# Design review: a nanobody against a papain-family domain with an exposed tryptophan

The target is the peptidase C1A papain C-terminal domain-containing protein from a Verrucomicrobiota bacterium, and the binder is a 116-residue nanobody. The site poses a mixed chemical problem. At its centre sits a large aromatic side chain, target Trp187, which calls for nonpolar and aromatic partners. Around it lie the positive charges of target Arg104, Lys108, Arg183 and Arg188, while target Glu101 and Asp102 add negative charge on one side. A binder has to cover the tryptophan and still place the right charges around it.

All structures here are modelled, and every verdict on binding rests on a score predicted for the interface, not on an experiment. Residues are numbered sequentially along each chain, so binder numbers may differ from standard antibody schemes.

Target sequence: MSPHVGEIDGDPMTQTQVHALGPILNQQKTQSCVGHGWTLFVTSAPQLTSPGPDPYRIYHEAQELDDIAGEEPIYFGTTVRAGAKAMLQDGWITGDYVWAEDARVLWKYVLTRGPVVLGSDWFEGMNRVDNNGFVALSGARVGGHCYLCYGVSASDRAFLCANSWGKTWGDGGIFLFRFDDVRTLFWRQQMVACSAVESG

Starting nanobody: QVQLQESGGGLVQAGGSLRLSCAASGNSLEYLDTGWYRQAPGKEREFVAGILDDKLDYADSVKGRFTISRDNAKNTVYLQMNSLKPEDTAVYYCAALDEYISKWYWGQGTQVTVSS

In the starting model, binder Leu52, Leu97 and Trp104 lie against target Trp187, as do Tyr37 and Phe47 from the framework. Binder Asp33, Asp53 and Glu99 form salt bridges with target Arg183, and binder Asp57 pairs with target Arg188. Each round below makes one swap in the working design, the best found up to that point.

## Round 1: S102F

Binder Ser102, in CDR3, becomes phenylalanine, and computed binding goes down. The serine sits against target Val105. With Phe102 the model no longer settles on a trustworthy placement, so there are no new contacts to read. A likely reason is size: a bulky ring replaces one of the smallest side chains. The working design keeps Ser102.

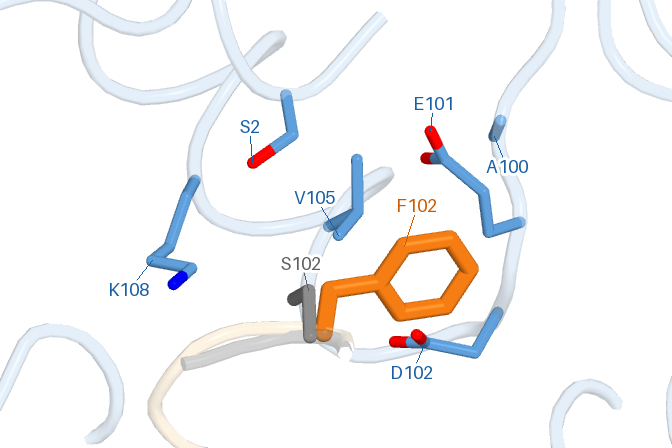
S102F laid onto the earlier design's pose, with the old side chain gray, the new one orange and target residues Ser2, Ala100, Glu101, Asp102, Val105 and Lys108 blue. In every panel, a dashed line is a polar contact in that particular model; the text goes by what most predictions agree on, which may be fewer bonds.

## Round 2: K103V

Next along CDR3, binder Lys103 becomes valine, and computed binding goes up. Neither side chain makes a steady contact with the target, so the contacts don't explain the gain. One possibility is charge: the swap removes a positive charge from a binder that faces several arginines and a lysine. Val103 is carried forward into the working design.

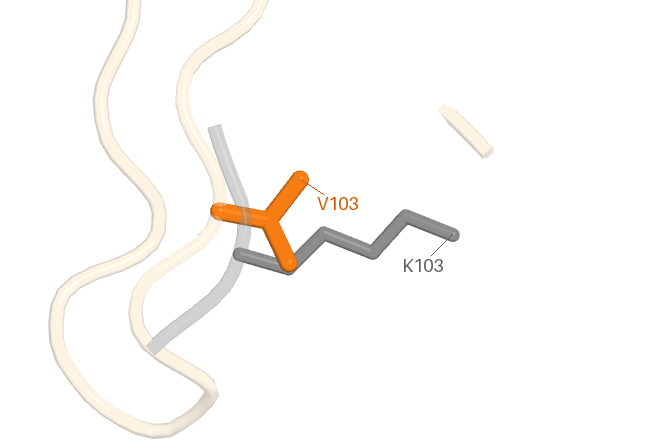
K103V in close-up, where no target residue is near enough to be drawn.

## Round 3: Y100Q

Binder Tyr100, also in CDR3, becomes glutamine, and computed binding hardly moves. The tyrosine lies against target Arg104, whereas Gln100 only grazes it. Elsewhere, the backbone of binder Phe47 gains a hydrogen bond to target Gln189, and binder Glu99 now touches target Phe179. These small gains may offset the weaker contact at position 100. With no clear advantage, the swap is not kept.

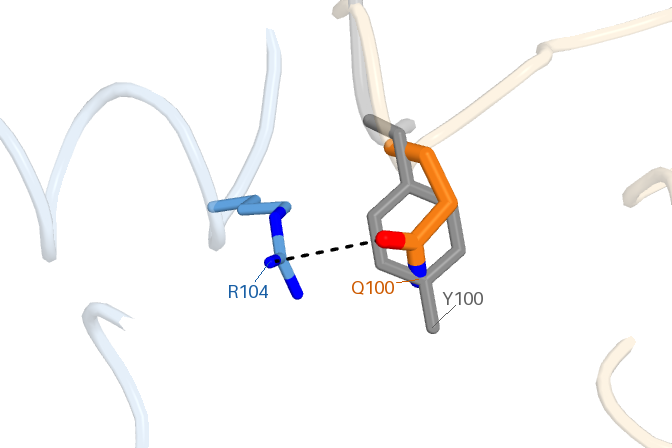
Y100Q beside target Arg104.

## Round 4: D57W

In CDR2, binder Asp57 becomes tryptophan, and the variant scores far below the working design. The aspartate forms a salt bridge with target Arg188; with Trp57, the predicted complex loses its reliable pose. The inference is that a large, mostly nonpolar side chain is a poor substitute for a compact, polar one facing an arginine. Asp57 stays.

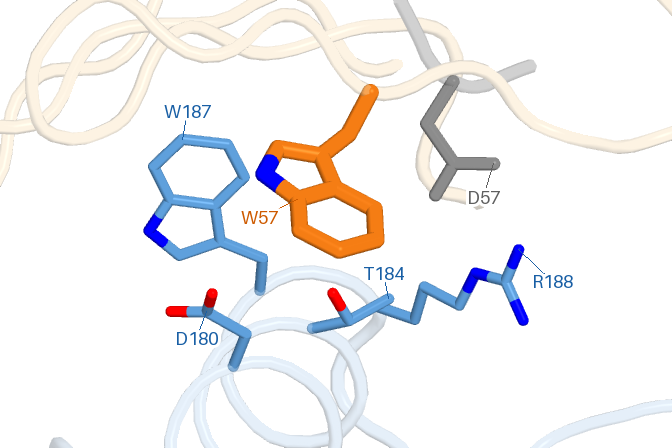
D57W with target residues Asp180, Thr184, Trp187 and Arg188.

## Round 5: S102Y

Binder Ser102 is swapped again, this time for tyrosine, and computed binding drops sharply. In the working design this serine hydrogen-bonds to target Asp102. Tyrosine also carries a hydroxyl, yet the model finds no dependable arrangement for it. Having a polar group is evidently not enough here, and the added bulk is again the likely problem. Ser102 remains.

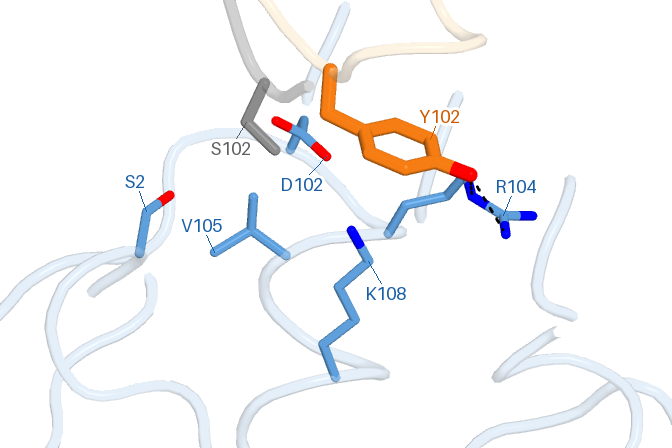
S102Y with target residues Ser2, Asp102, Arg104, Val105 and Lys108.

## Round 6: D53Y

Binder Asp53, in CDR2, becomes tyrosine, and the variant scores below the working design. The aspartate has a mixed position: it forms a salt bridge with target Arg183 but also sits near the like charge of target Asp180. Tyr53 removes both effects, and the pose becomes uncertain. Losing the attraction to the arginine probably costs more than easing the repulsion gains. Asp53 is retained.

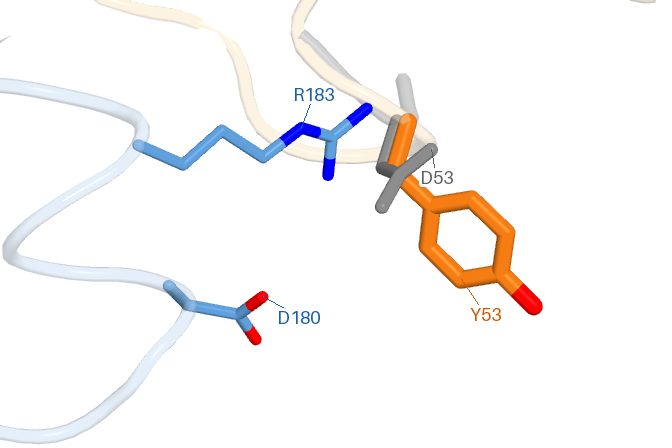
D53Y with target residues Asp180 and Arg183.

## Round 7: W104F

Binder Trp104, in CDR3, becomes phenylalanine, and computed binding falls a long way. The tryptophan lies against target Trp187. Phenylalanine is also aromatic, but the prediction with Phe104 offers no pose worth trusting. Since aromatic character is preserved, the smaller surface of the new ring is the likelier cause. Trp104 stays in the working design.

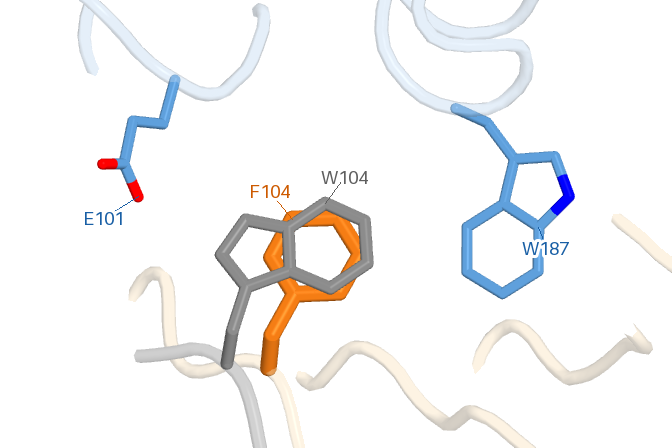
W104F with target residues Glu101 and Trp187.

## Round 8: S102W

Binder Ser102 now becomes tryptophan, and the result is far below the working design. The serine's hydrogen bond to target Asp102 is at stake once more, and the model again fails to place the variant with confidence. Phenylalanine, tyrosine and tryptophan differ in polarity but are all much larger than serine, which makes size the simplest shared explanation. The serine is kept.

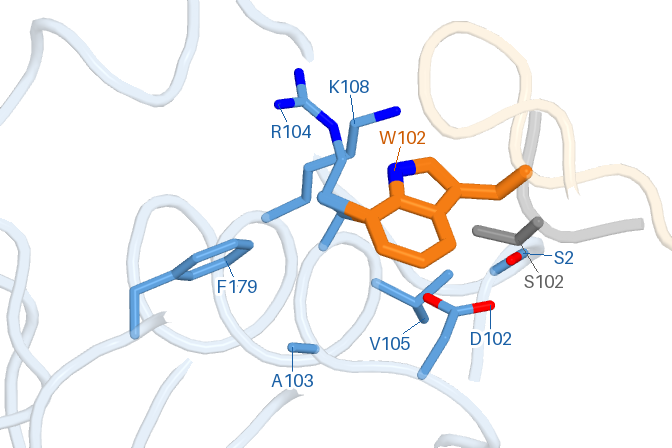
S102W with target residues Ser2, Asp102, Ala103, Arg104, Val105, Lys108 and Phe179.

## Round 9: D57S

Binder Asp57 becomes serine, and computed binding stays about level. The salt bridge with target Arg188 gives way to a hydrogen bond with the same arginine. Other contacts rearrange: binder Asp33 hydrogen-bonds to target Trp187, and the backbones of binder Arg45 and Phe47 both reach target Gln189, while binder Glu99 loses its salt bridge with target Arg183. A small polar group seems able to stand in for the charge, perhaps helped by these changes. The working design still carries Asp57.

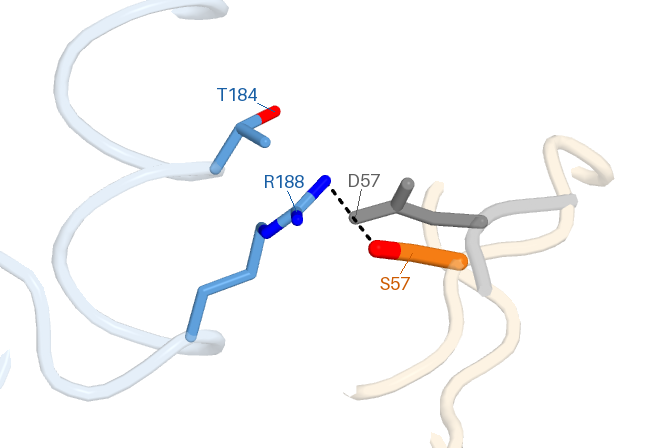
D57S with target residues Thr184 and Arg188.

## Round 10: L52T

Binder Leu52, in CDR2, becomes threonine, and computed binding goes down. The leucine rests against target Trp187. Threonine is more polar and offers less nonpolar surface, which probably suits a tryptophan neighbour less well. No firm pose emerges with Thr52, so its actual contacts stay unknown. Leu52 remains.

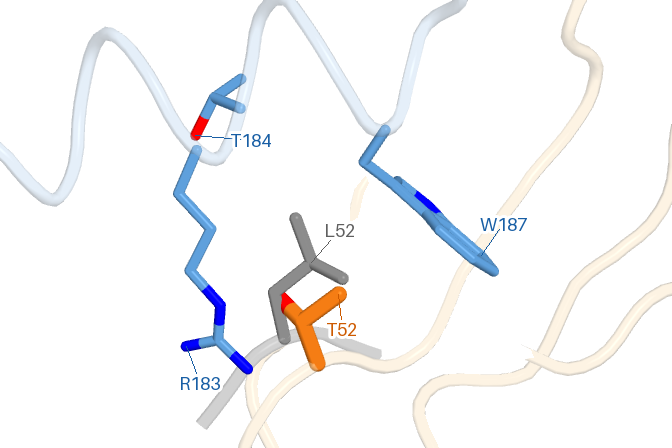
L52T with target residues Arg183, Thr184 and Trp187.

## Round 11: L52Y

The same binder residue, Leu52, becomes tyrosine, and computed binding rises by a large margin. Where leucine touches only target Trp187, Tyr52 reaches target Arg183 and Thr184 as well. Its broader aromatic side chain plausibly accounts for much of this. In addition, the backbones of binder Arg45 and Phe47 gain hydrogen bonds to target Gln189, and binder Leu97 now lies against target Asp102. Tyr52 joins Val103 in the working design.

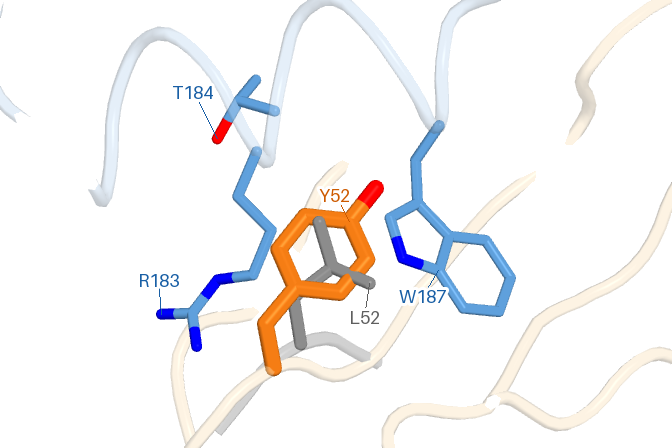
L52Y with target residues Arg183, Thr184 and Trp187.

## Round 12: L97A

Binder Leu97, in CDR3, becomes alanine, and the variant scores far below the working design. The leucine sits against target Asp102 in the current model, and against target Trp187 in the starting one. Alanine keeps the nonpolar character but gives up most of the side chain, so lost contact surface is the probable reason. The complex is no longer placed with confidence, and Leu97 stays.

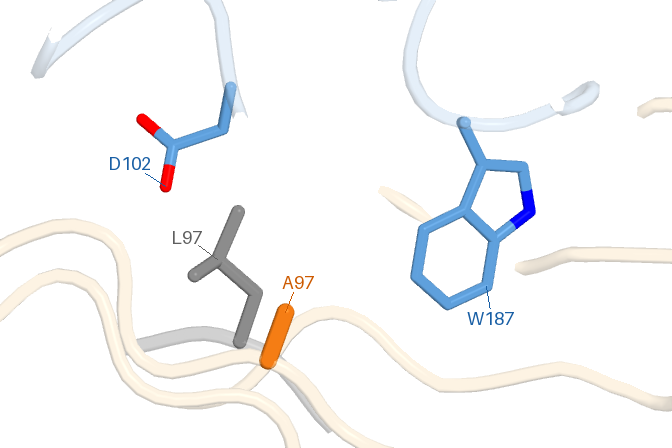
L97A with target residues Asp102 and Trp187.

## Round 13: Y52V

Binder Tyr52 becomes valine, and computed binding goes down. Val52 still touches target Arg183 and Trp187 but loses target Thr184. The surroundings shift too: binder Leu97 moves from target Asp102 to Trp187, binder Glu99 gains a salt bridge with target Arg104, and the backbone of binder Tyr100 loses its hydrogen bond to target Lys108. The new contacts don't make up the difference, probably because valine is smaller and lacks an aromatic ring. Tyr52 is kept.

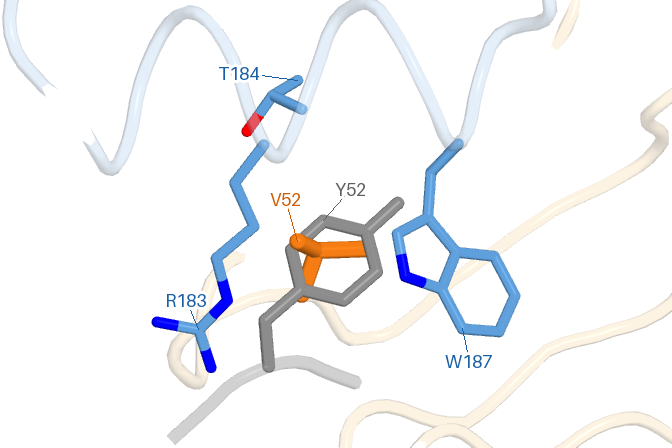
Y52V with target residues Arg183, Thr184 and Trp187.

## Round 14: A95D

Binder Ala95, at the start of CDR3, becomes aspartate, and computed binding falls steeply. The alanine lies against target Trp187. Aspartate brings a negative charge to a nonpolar, aromatic neighbour, a likely mismatch, and the model gives no reliable pose. Ala95 stays in place.

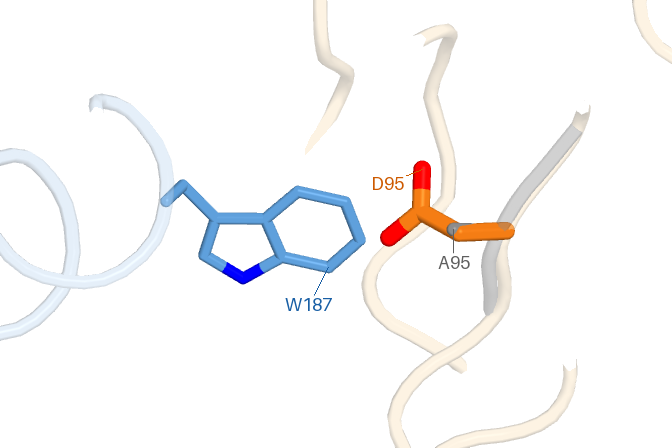
A95D laid onto the earlier design's pose, with target Trp187.

## Round 15: Y100N

Binder Tyr100 becomes asparagine, and the score is about the same as before. The tyrosine's contact with target Arg104 is replaced by a hydrogen bond to that arginine, and the backbone hydrogen bond to target Lys108 survives. One polar contact appears to trade evenly for a broader one. The working design keeps Tyr100.

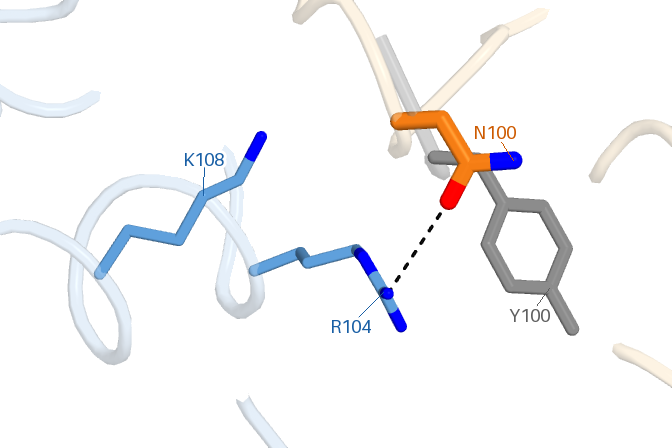
Y100N with target residues Arg104 and Lys108.

## Round 16: G35T

Binder Gly35, in CDR1, becomes threonine, and computed binding drops a long way. The glycine makes only slight contact with target Trp187, so little is lost directly. More likely, the position has scant room for a side chain, though without a confident pose this can't be checked. Gly35 remains.

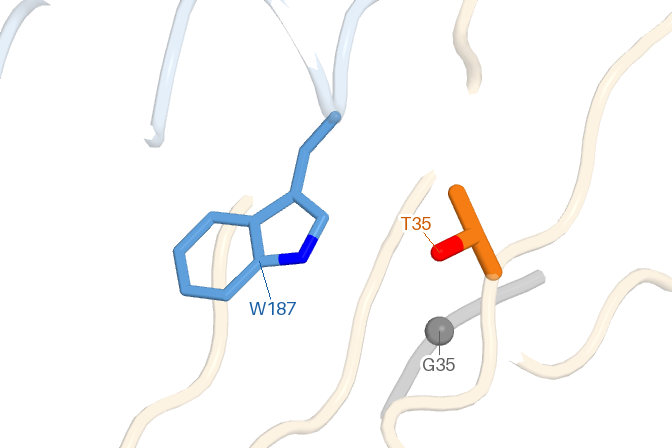
G35T with target Trp187.

## Round 17: D33Y

Binder Asp33, also in CDR1, becomes tyrosine, and computed binding goes up strongly. Asp33 already lies against target Trp187; Tyr33 does too, and its side chain adds a hydrogen bond to that residue's backbone. An aromatic side chain with a polar group plausibly suits this spot better than a small acid. The whole pose shifts, however, so the gain can't be pinned on this contact alone. Binder Glu99 now touches target Asp102 and hydrogen-bonds to target Trp187, while binder Tyr37 turns from target Trp187 towards Arg188, and binder Phe47 leaves the tryptophan. Tyr33 is carried forward.

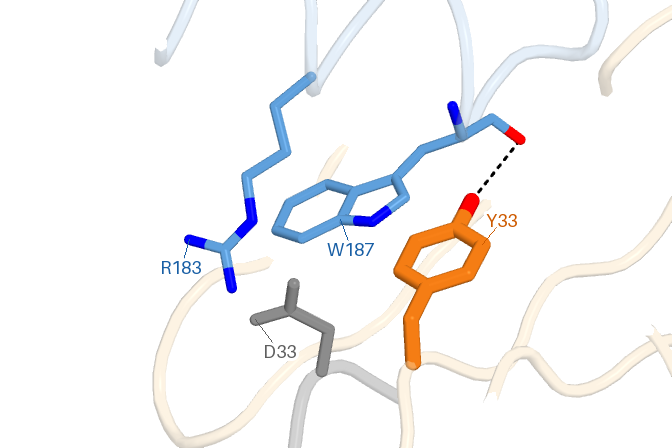
D33Y with target residues Arg183 and Trp187.

## The resulting design

The best design combines D33Y + L52Y + K103V, and it scores far above the starting nanobody, with a confidently predicted interface.

Final nanobody: QVQLQESGGGLVQAGGSLRLSCAASGNSLEYLYTGWYRQAPGKEREFVAGIYDDKLDYADSVKGRFTISRDNAKNTVYLQMNSLKPEDTAVYYCAALDEYISVWYWGQGTQVTVSS

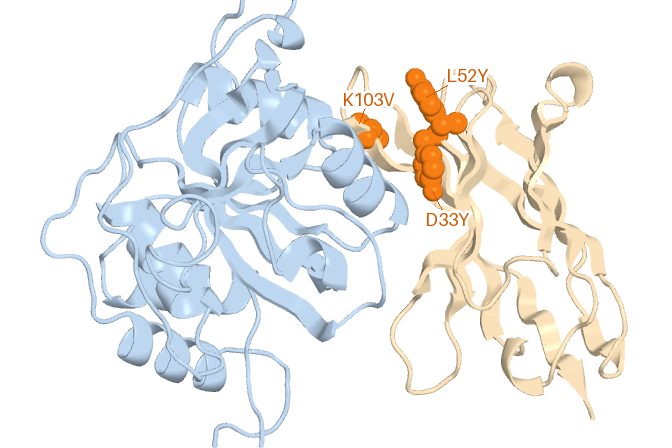
The whole final complex, with the target pale blue, the binder pale orange and the side chains that differ from the start shown as orange spheres.

## What this target wants from a binder

The predictions favor a binder built around target Trp187. Tyrosine does best at binder positions 33 and 52, although the shift in pose clouds the reason at 33. At 52, leucine, threonine and valine all score lower. Position 104 wants the full size of tryptophan, and position 97 wants leucine rather than a stub.

Around that core, the arginines reward polar and acidic partners. Position 57 needs something compact and polar facing target Arg188, and aspartate or serine serves equally well. Aspartate is the better choice tested at 53, though the final model shows no notable contact there. Glu99, never varied, pairs with target Arg183 and is worth preserving.

Other positions call for restraint. Serine at 102 sits near target Asp102 and Val105, and every large aromatic tried there lowers the score. Gly35 and Ala95 should stay small, and a negative charge at 95 is best avoided. Position 100 is tolerant, so it offers freedom but no demonstrated gain. Valine at 103 helps without touching the target; reduced positive charge is a plausible reason, not an established one.